Nanobody design against Streptomyces ketohydroxyglutarate aldolase

Target, ketohydroxyglutarate aldolase from Streptomyces: MNSASSDSRDAGSEVRKVRVIVALDPDRFDAAVAAARNAGLTVESEMREIGTVVGTVPENALAALAAADGVEEVEQERTYRLPDPGSPMQ

Starting nanobody binder, numbered sequentially along the chain: QVQLQESGGGLVQAGGSLRLSCTTSGFASGLSFISWFRQAPGEEREFVGRINPYDGSTRYADSVKGRFTISRDNAKNTFYLQMNSLKTEDTAVYYCAAASAGTTNPYWGQGTQVTVSS

This is the structural model for those sequences.
């Protein structure tokens, strides 16, 4: 199975995959999804009506994903509750 | 299970201001940023803006940039859309929305009507 990258040193222990929620340019949704995939996103679901995709990406590719054409924001999954008190906005 | 509820809509004259609230309740793993959308009669729902609840970063549609501000209450589960310099084309039902990892559908509020009269 060599259609995926098969570097001899990337056995997964050096690259964590993180689940992300990605906001895309709604006017170019399909192109933005393609750009996100090219930047390393594995898409799990598409929520076209709000311009959002959920998927996983190698942790070391987060910056490239965030810079991909049509990708507007990337947020890593975490358990949502009220934000911690005392974390003011900068 | 997450619930979103908007409030604060109403009738306002052009040039005026209005503040909408989006109250979130419940928990979901991977709940995303809070987004605002609006829908005028006969039109498709349109993006207004979003806020990342963890770092506070915001993004706005060009049509509202400089006039609308999204913020949050640090001690509460409430997010705000401050709308200034309102125009008649801002008339719409306003919705807040969020996505959660592990679901295929976004969470939506019920919507709140904003009507801007000339």
């Amino acid at each position: 199975m060599n259609s995926a990258s098969s570097d001899s040193r990337d056995a997964g222990s050096e690259v964590r995959k993180v689940r992300v929620i990605v906001a895309l340019d709604p006017d170019r949704f399909d192109a933005a999804v393609a750009a996100a995939r090219n930047a390393g996103l594995t898409v799990e679901s598409e929520m076209r009506e709000i311009g959002t995709v959920v998927g996983t990406v190698p942790e070391n590719a987060l910056a490239a994903l965030a810079a991909a054409d049509g990708v507007e924001e990337v947020e890593q999954e975490r358990t949502y509750r009220l934000p911690d008190p005392g974390s003011p906005m900068q | 299970q997450v619930q979103l509820q908007e409030s604060g809509g109403g009738l306002v004259q052009a040039g005026g201001s209005l503040r909408l609230s989006c109250t979130t309740s419940g928990f979901a793993s991977g709940l995303s940023f809070i987004s605002w959308f609006r829908q005028a009669p006969g039109e498709e729902r349109e993006f207004v803006g979003r806020i990342n609840p963890y770092d506070g970063s915001t993004r706005y549609a060009d049509s509202v940039k400089g006039r609308f501000t999204i913020s949050r209450d640090n001690a509460k589960n409430t997010f705000y859309l401050q709308m200034n310099s309102l125009k008649t084309e801002d008339t719409a039902v306003y919705y807040c929305a969020a996505a959660s990892a592990g679901t295929t559908n976004p969470y939506w509020g019920q919507g709140t009507q904003v009507t801007v009269s000339s």

All structures and binding outcomes described here were computed, not measured.

1. S29D+G102S came out ahead of the starting design in the prediction and became the parent. In CDR1, S29 had grazed target R78, and D29 extended that light contact to target T79 and Y80. Position 102 in CDR3 had no steady contact before or after. Elsewhere, binder R59 reached target P26, while binder S32 loosened from target I21. Attraction between the aspartate and target R78 may have helped, but neither change was tested alone.

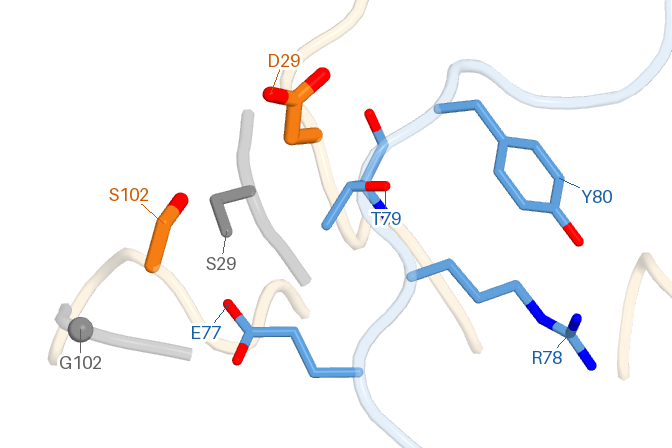
S29D+G102S near target E77, R78, T79 and Y80, with old side chains gray, new ones orange and target residues blue. In every panel, a dashed line is a polar contact in that particular model; the description keeps to bonds found in a majority of the models.

2. With L31I+S32D, predicted affinity was higher, and this candidate became the parent. Within CDR1, I31 gave up the leucine's contact with target L82, while D32 settled against target I21, which the serine had only brushed. Binder F33 also gained target T52, although binder Y54 and T104 lost packing against target L82 and S45, respectively. Closer seating of CDR1 on the target's strands may have outweighed those losses.

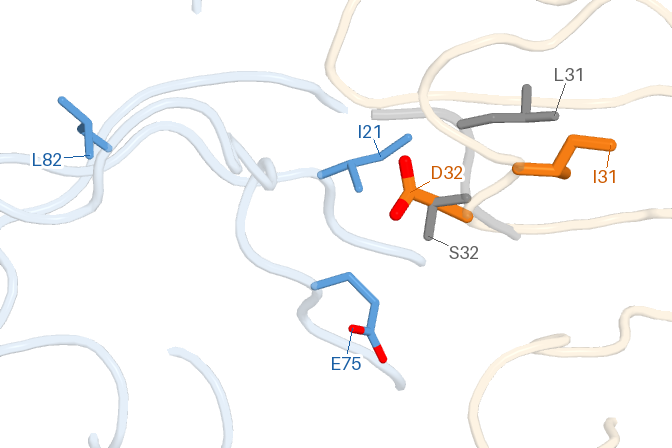
L31I+S32D with target I21, E75 and L82.

3. F33W+T103L fell far behind in the prediction and was dropped. F33 in CDR1 had rested against target I21, A23, T52, E73 and E75. The larger tryptophan added target V22 and a hydrogen bond to target E73, but lost target E75, and binder R50 left target A23. Position 103 in CDR3 stayed marginal. The indole may have been too bulky to fit without disturbing its neighbours.

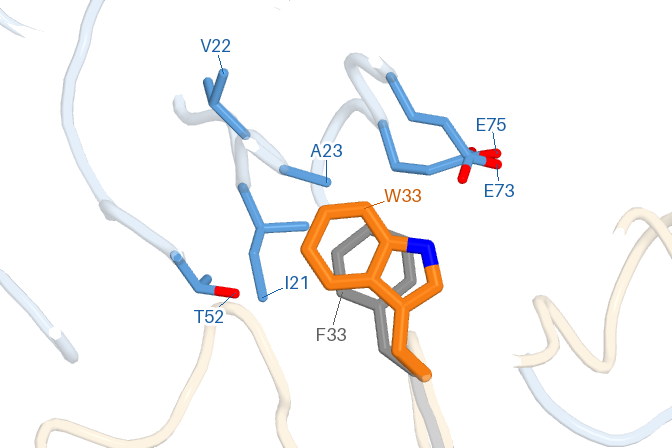
F33W with target I21, V22, A23, T52, E73 and E75, the parent overlaid on the new pose.

4. A97M+A101D underperformed badly in silico, so the parent stayed. In CDR3, A97 had skimmed target I50, while A101 lay against target I21 and E77 and made a backbone hydrogen bond to target R19. The candidate could not be placed reliably on the target, leaving its contacts unknown. An aspartate between a hydrophobic side chain and a glutamate is plausibly unfavourable, though the longer methionine could also have contributed.

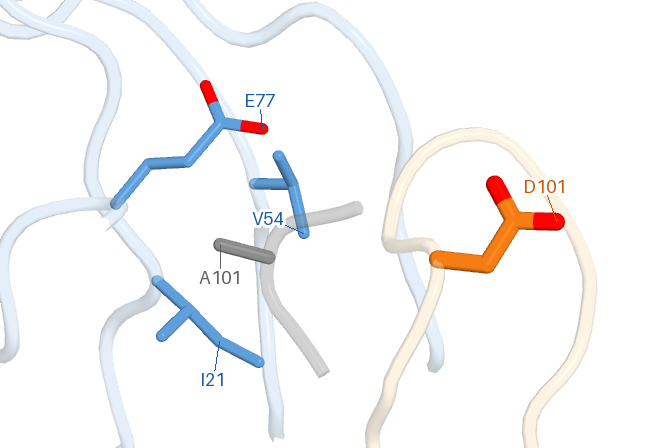
A101D laid onto the parent's pose, with target I21, V54 and E77.

5. For F33H+N52I, predicted binding was sharply reduced, and neither change was kept. The more polar histidine hydrogen-bonded to target T52 but lost the phenylalanine's broad packing. In CDR2, N52 had hydrogen-bonded to target E73 and E75, whereas isoleucine merely leaned on target E73. The pair probably mismatched both sites, putting polarity on a hydrophobic patch and hydrocarbon beside carboxylates.

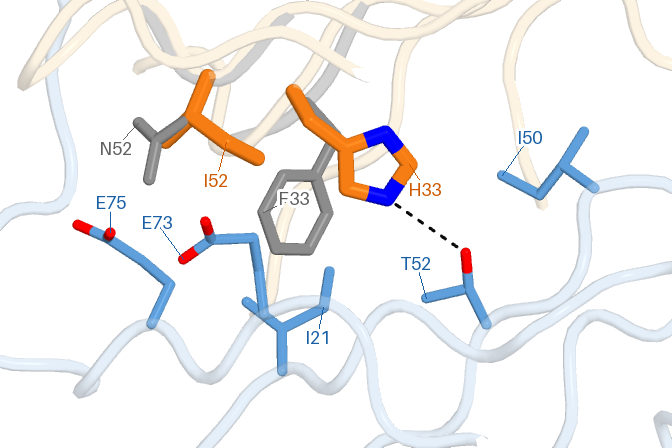
F33H+N52I with target I21, I50, T52, E73 and E75, the parent overlaid on the new pose.

6. R59Q+A101G was expected to reduce affinity and was set aside. R59 in CDR2 had formed salt bridges with target D25 and E72; neutral glutamine kept only packing against the latter. G101 preserved the backbone hydrogen bond to target R19 but, lacking a methyl group, lost target I21 and E77. Either loss could explain the result, despite new hydrogen bonds from binder R50 to the target backbone.

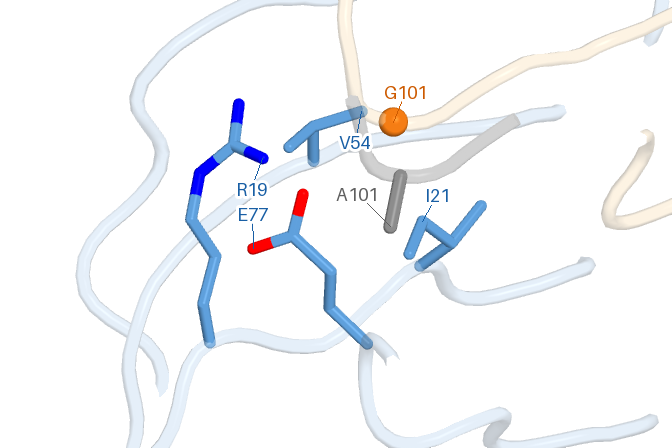
A101G with target R19, I21, V54 and E77.

7. D32S+S100G came out behind in the prediction, leaving the parent in place. S32 still contacted target I21, and position 100 in CDR3 lost only glancing contacts with target M47 and V54. Nearby, binder F33 lost target T52, and binder N52 lost its hydrogen bond to target E73. The cost may therefore have been indirect, through altered loop shape or flexibility.

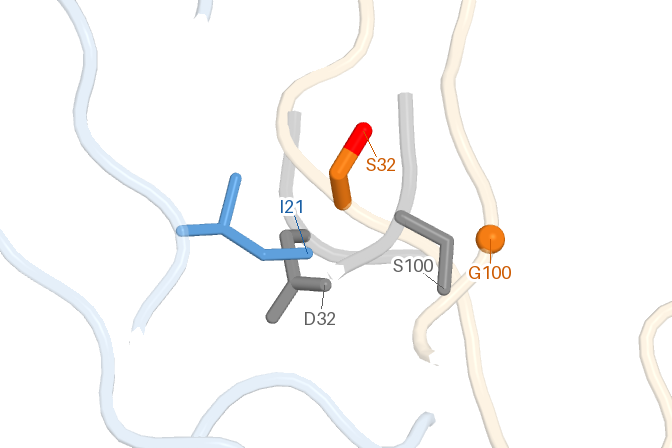
D32S+S100G with target I21, the parent overlaid on the new pose.

8. I34M+P53A outperformed the parent in silico and replaced it. Neither position 34 in CDR1 nor position 53 in CDR2 touched the target steadily, before or after, so the contacts did not explain the gain. These positions adjoin binder F33 and N52, and an effect on how the loops present those residues is one possibility.

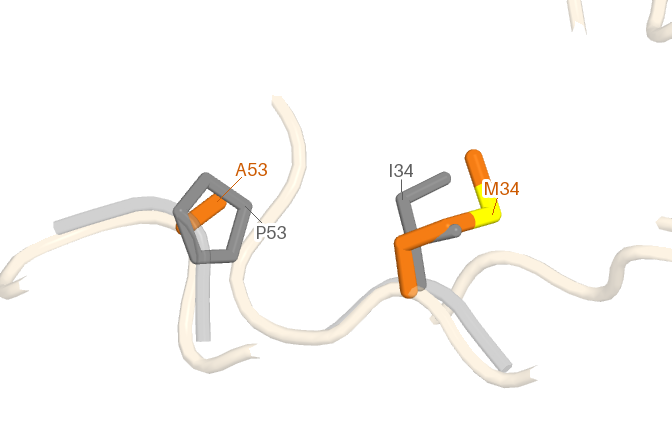
I34M+P53A, with no target residue close enough to draw.

9. R50K+A101F gave a much lower predicted affinity and was discarded. R50 in CDR2 had lain against target A23 and formed a salt bridge with target E72; lysine, although also positive, scarcely reached either. F101 kept the backbone hydrogen bond and spread over target R19, V20, I21, Q76 and E77. Arginine's reach may have been essential, or the ring's added contacts may have reflected crowding.

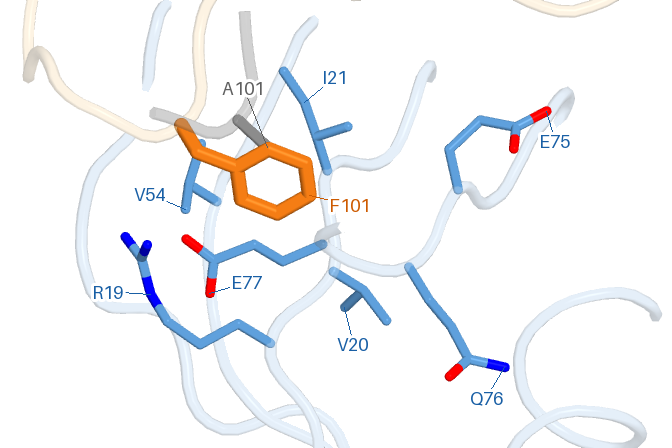
A101F with target R19, V20, I21, V54, E75, Q76 and E77.

10. Predicted binding was reduced by D32S+T104N, which was not carried forward. S32 again maintained contact with target I21. In CDR3, N104 retained the backbone hydrogen bond to target S45 but lost the threonine's packing there. Binder D29 also came close to the like-charged target E77. Both that repulsion and the lost packing were plausible costs.

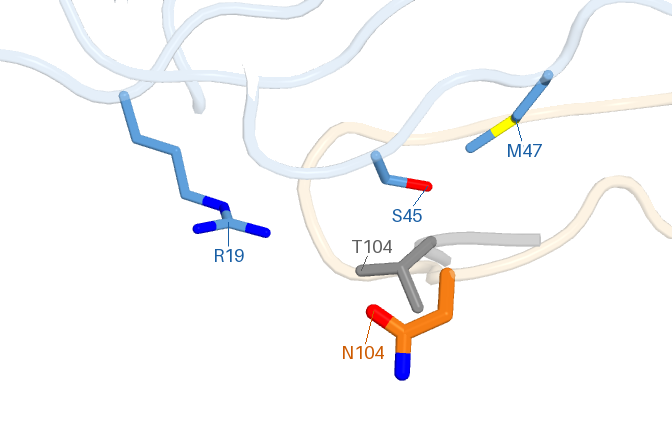
T104N with target R19, S45 and M47.

11. A97Y+S100A was expected to reduce affinity greatly, and the parent was retained. Y97 gained a hydrogen bond to target E49 and pressed against target I50, while position 100 remained peripheral. However, binder framework residue W108 lost its own contact with target I50, and binder F33 lost target V22. The tyrosine may have made its contacts by displacing better ones.

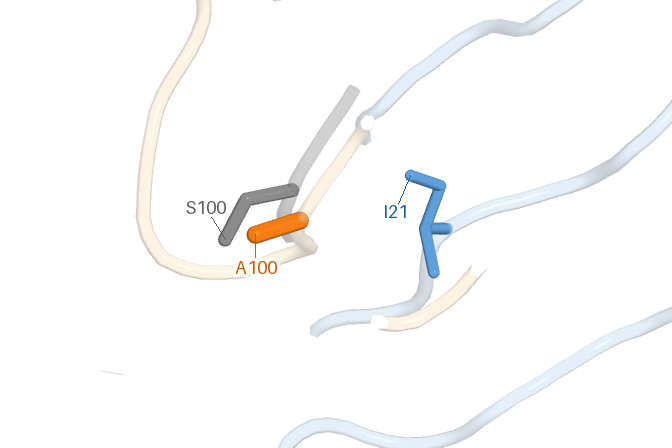
S100A with target I21.

12. R50Q+R59L finished far behind the parent in the prediction and was dropped. Both CDR2 arginines had formed salt bridges with target E72. Q50 only brushed target A23 and E73, and L59 touched target E72 without offering a countercharge. Leaving that glutamate unpaired was the likeliest cause, although the share of each arginine could not be separated.

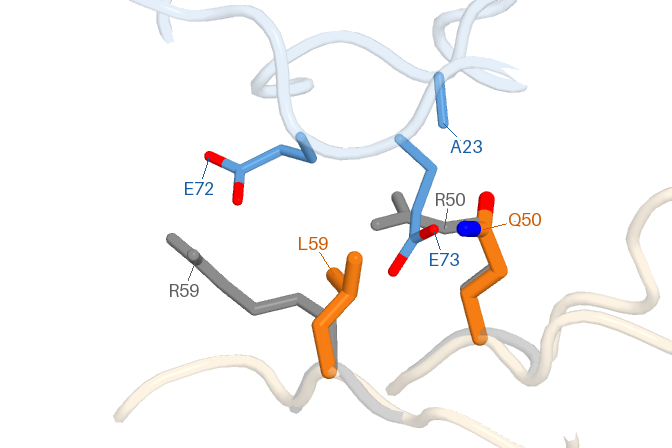
R50Q+R59L with target A23, E72 and E73, the parent overlaid on the new pose.

13. With Y54R+R59Y, predicted affinity was lower, so the parent stood. In CDR2, R54 kept the tyrosine's contact with target E75, adding a salt bridge to it and a hydrogen bond to the backbone of target Q76. It also approached the positive target R78. Y59 touched target P26 and E72 but could not form a salt bridge. The new charge pair apparently did not offset the lost one and the possible repulsion.

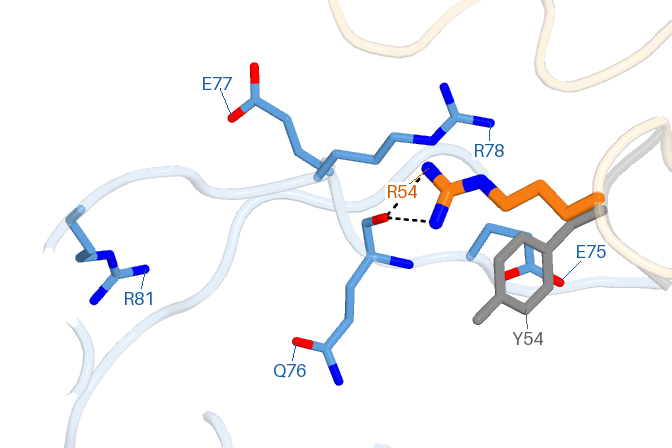
Y54R with target E75, Q76, E77, R78 and R81.

14. F33L+N52A underperformed by a wide margin in silico and was not kept. Leucine held on to target I21, A23 and T52 but no longer reached target V22, E73 or E75. Alanine could not supply the asparagine's hydrogen bonds to target E73 and E75. As in candidate 5, reduced packing and lost hydrogen bonds came together, so either could have dominated.

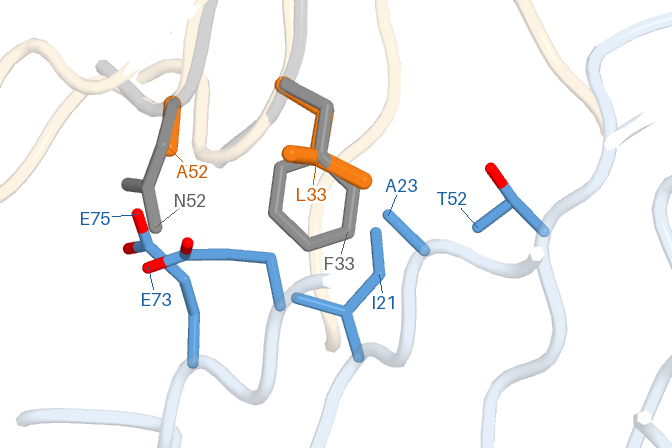
F33L+N52A with target I21, A23, T52, E73 and E75, the parent overlaid on the new pose.

15. F33Y+R59N reduced predicted binding and was set aside. Tyrosine preserved most of the ring's packing and added hydrogen bonds to the backbone of target I21 and E73. N59 stayed against target E72 without the salt bridge. That loss fitted the earlier replacements of binder R59, though a cost of burying the tyrosine hydroxyl could not be excluded.

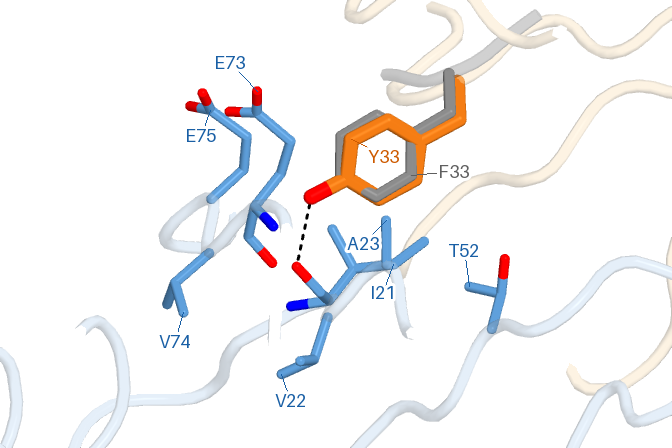
F33Y with target I21, V22, A23, T52, E73, V74 and E75.

16. After T104N+P106A, predicted binding was essentially unchanged, and the parent remained. N104 hydrogen-bonded to target E44 and S45 in place of the threonine's contacts with target S45. A106 covered target M47 and I50 as proline had. This part of CDR3 seemed tolerant, which suggested, without proving, that D32S was the costly change in candidate 10.

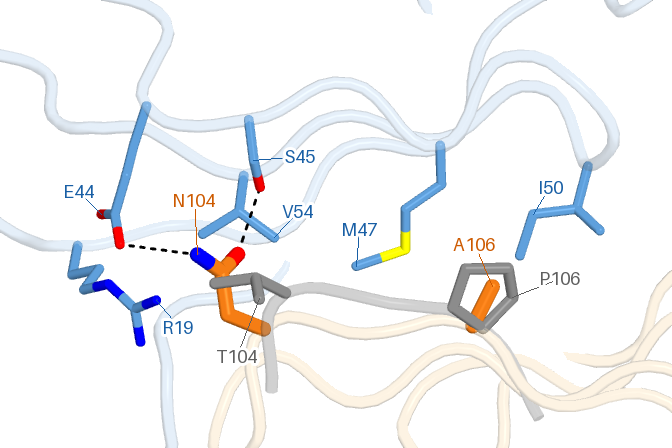
T104N+P106A with target R19, E44, S45, M47, I50 and V54.

The best design was candidate 8, which carried S29D+L31I+S32D+I34M+P53A+G102S and came out far ahead of the starting nanobody in the prediction, with a confidently modelled interface.

Final sequence: QVQLQESGGGLVQAGGSLRLSCTTSGFADGIDFMSWFRQAPGEEREFVGRINAYDGSTRYADSVKGRFTISRDNAKNTFYLQMNSLKTEDTAVYYCAAASASTTNPYWGQGTQVTVSS

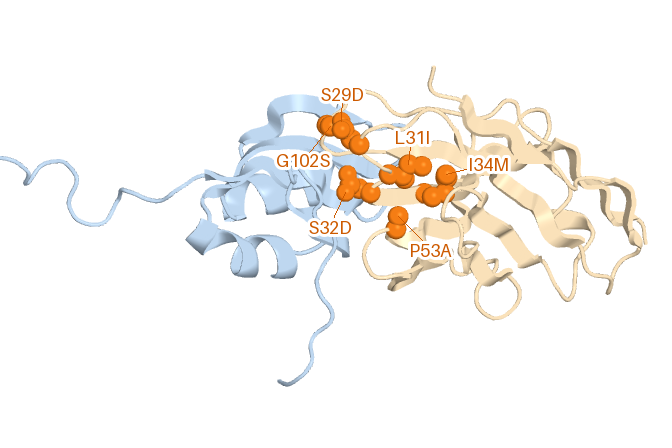
The whole final complex, with the target pale blue, the binder pale orange and side chains that differ from the start as orange spheres.

Against this target, the predictions favour hydrophobic packing on the strands, bordered by partners for the glutamates. Binder F33 covers target I21, V22, A23 and T52, and every candidate that replaced it fell behind. Target E72 appears to want arginines at binder positions 50 and 59, while target E73 and E75 suit a hydrogen-bond donor such as binder N52. In CDR3, a small nonpolar A101 fits against target I21 and E77, and binder positions 104 and 106 allow some variation. Binder framework aromatics F37 and W108 cover target I50.

The predictions also favour keeping binder D32, and the gains came from changes around the main contacts that left those side chains in place. Because changes were paired, individual preferences remain inferences. They argue against removing the arginines or the asparagine's hydrogen bonds, adding bulk at binder position 97, or replacing binder A101 with glycine, an acid or a large ring, even where new contacts appear.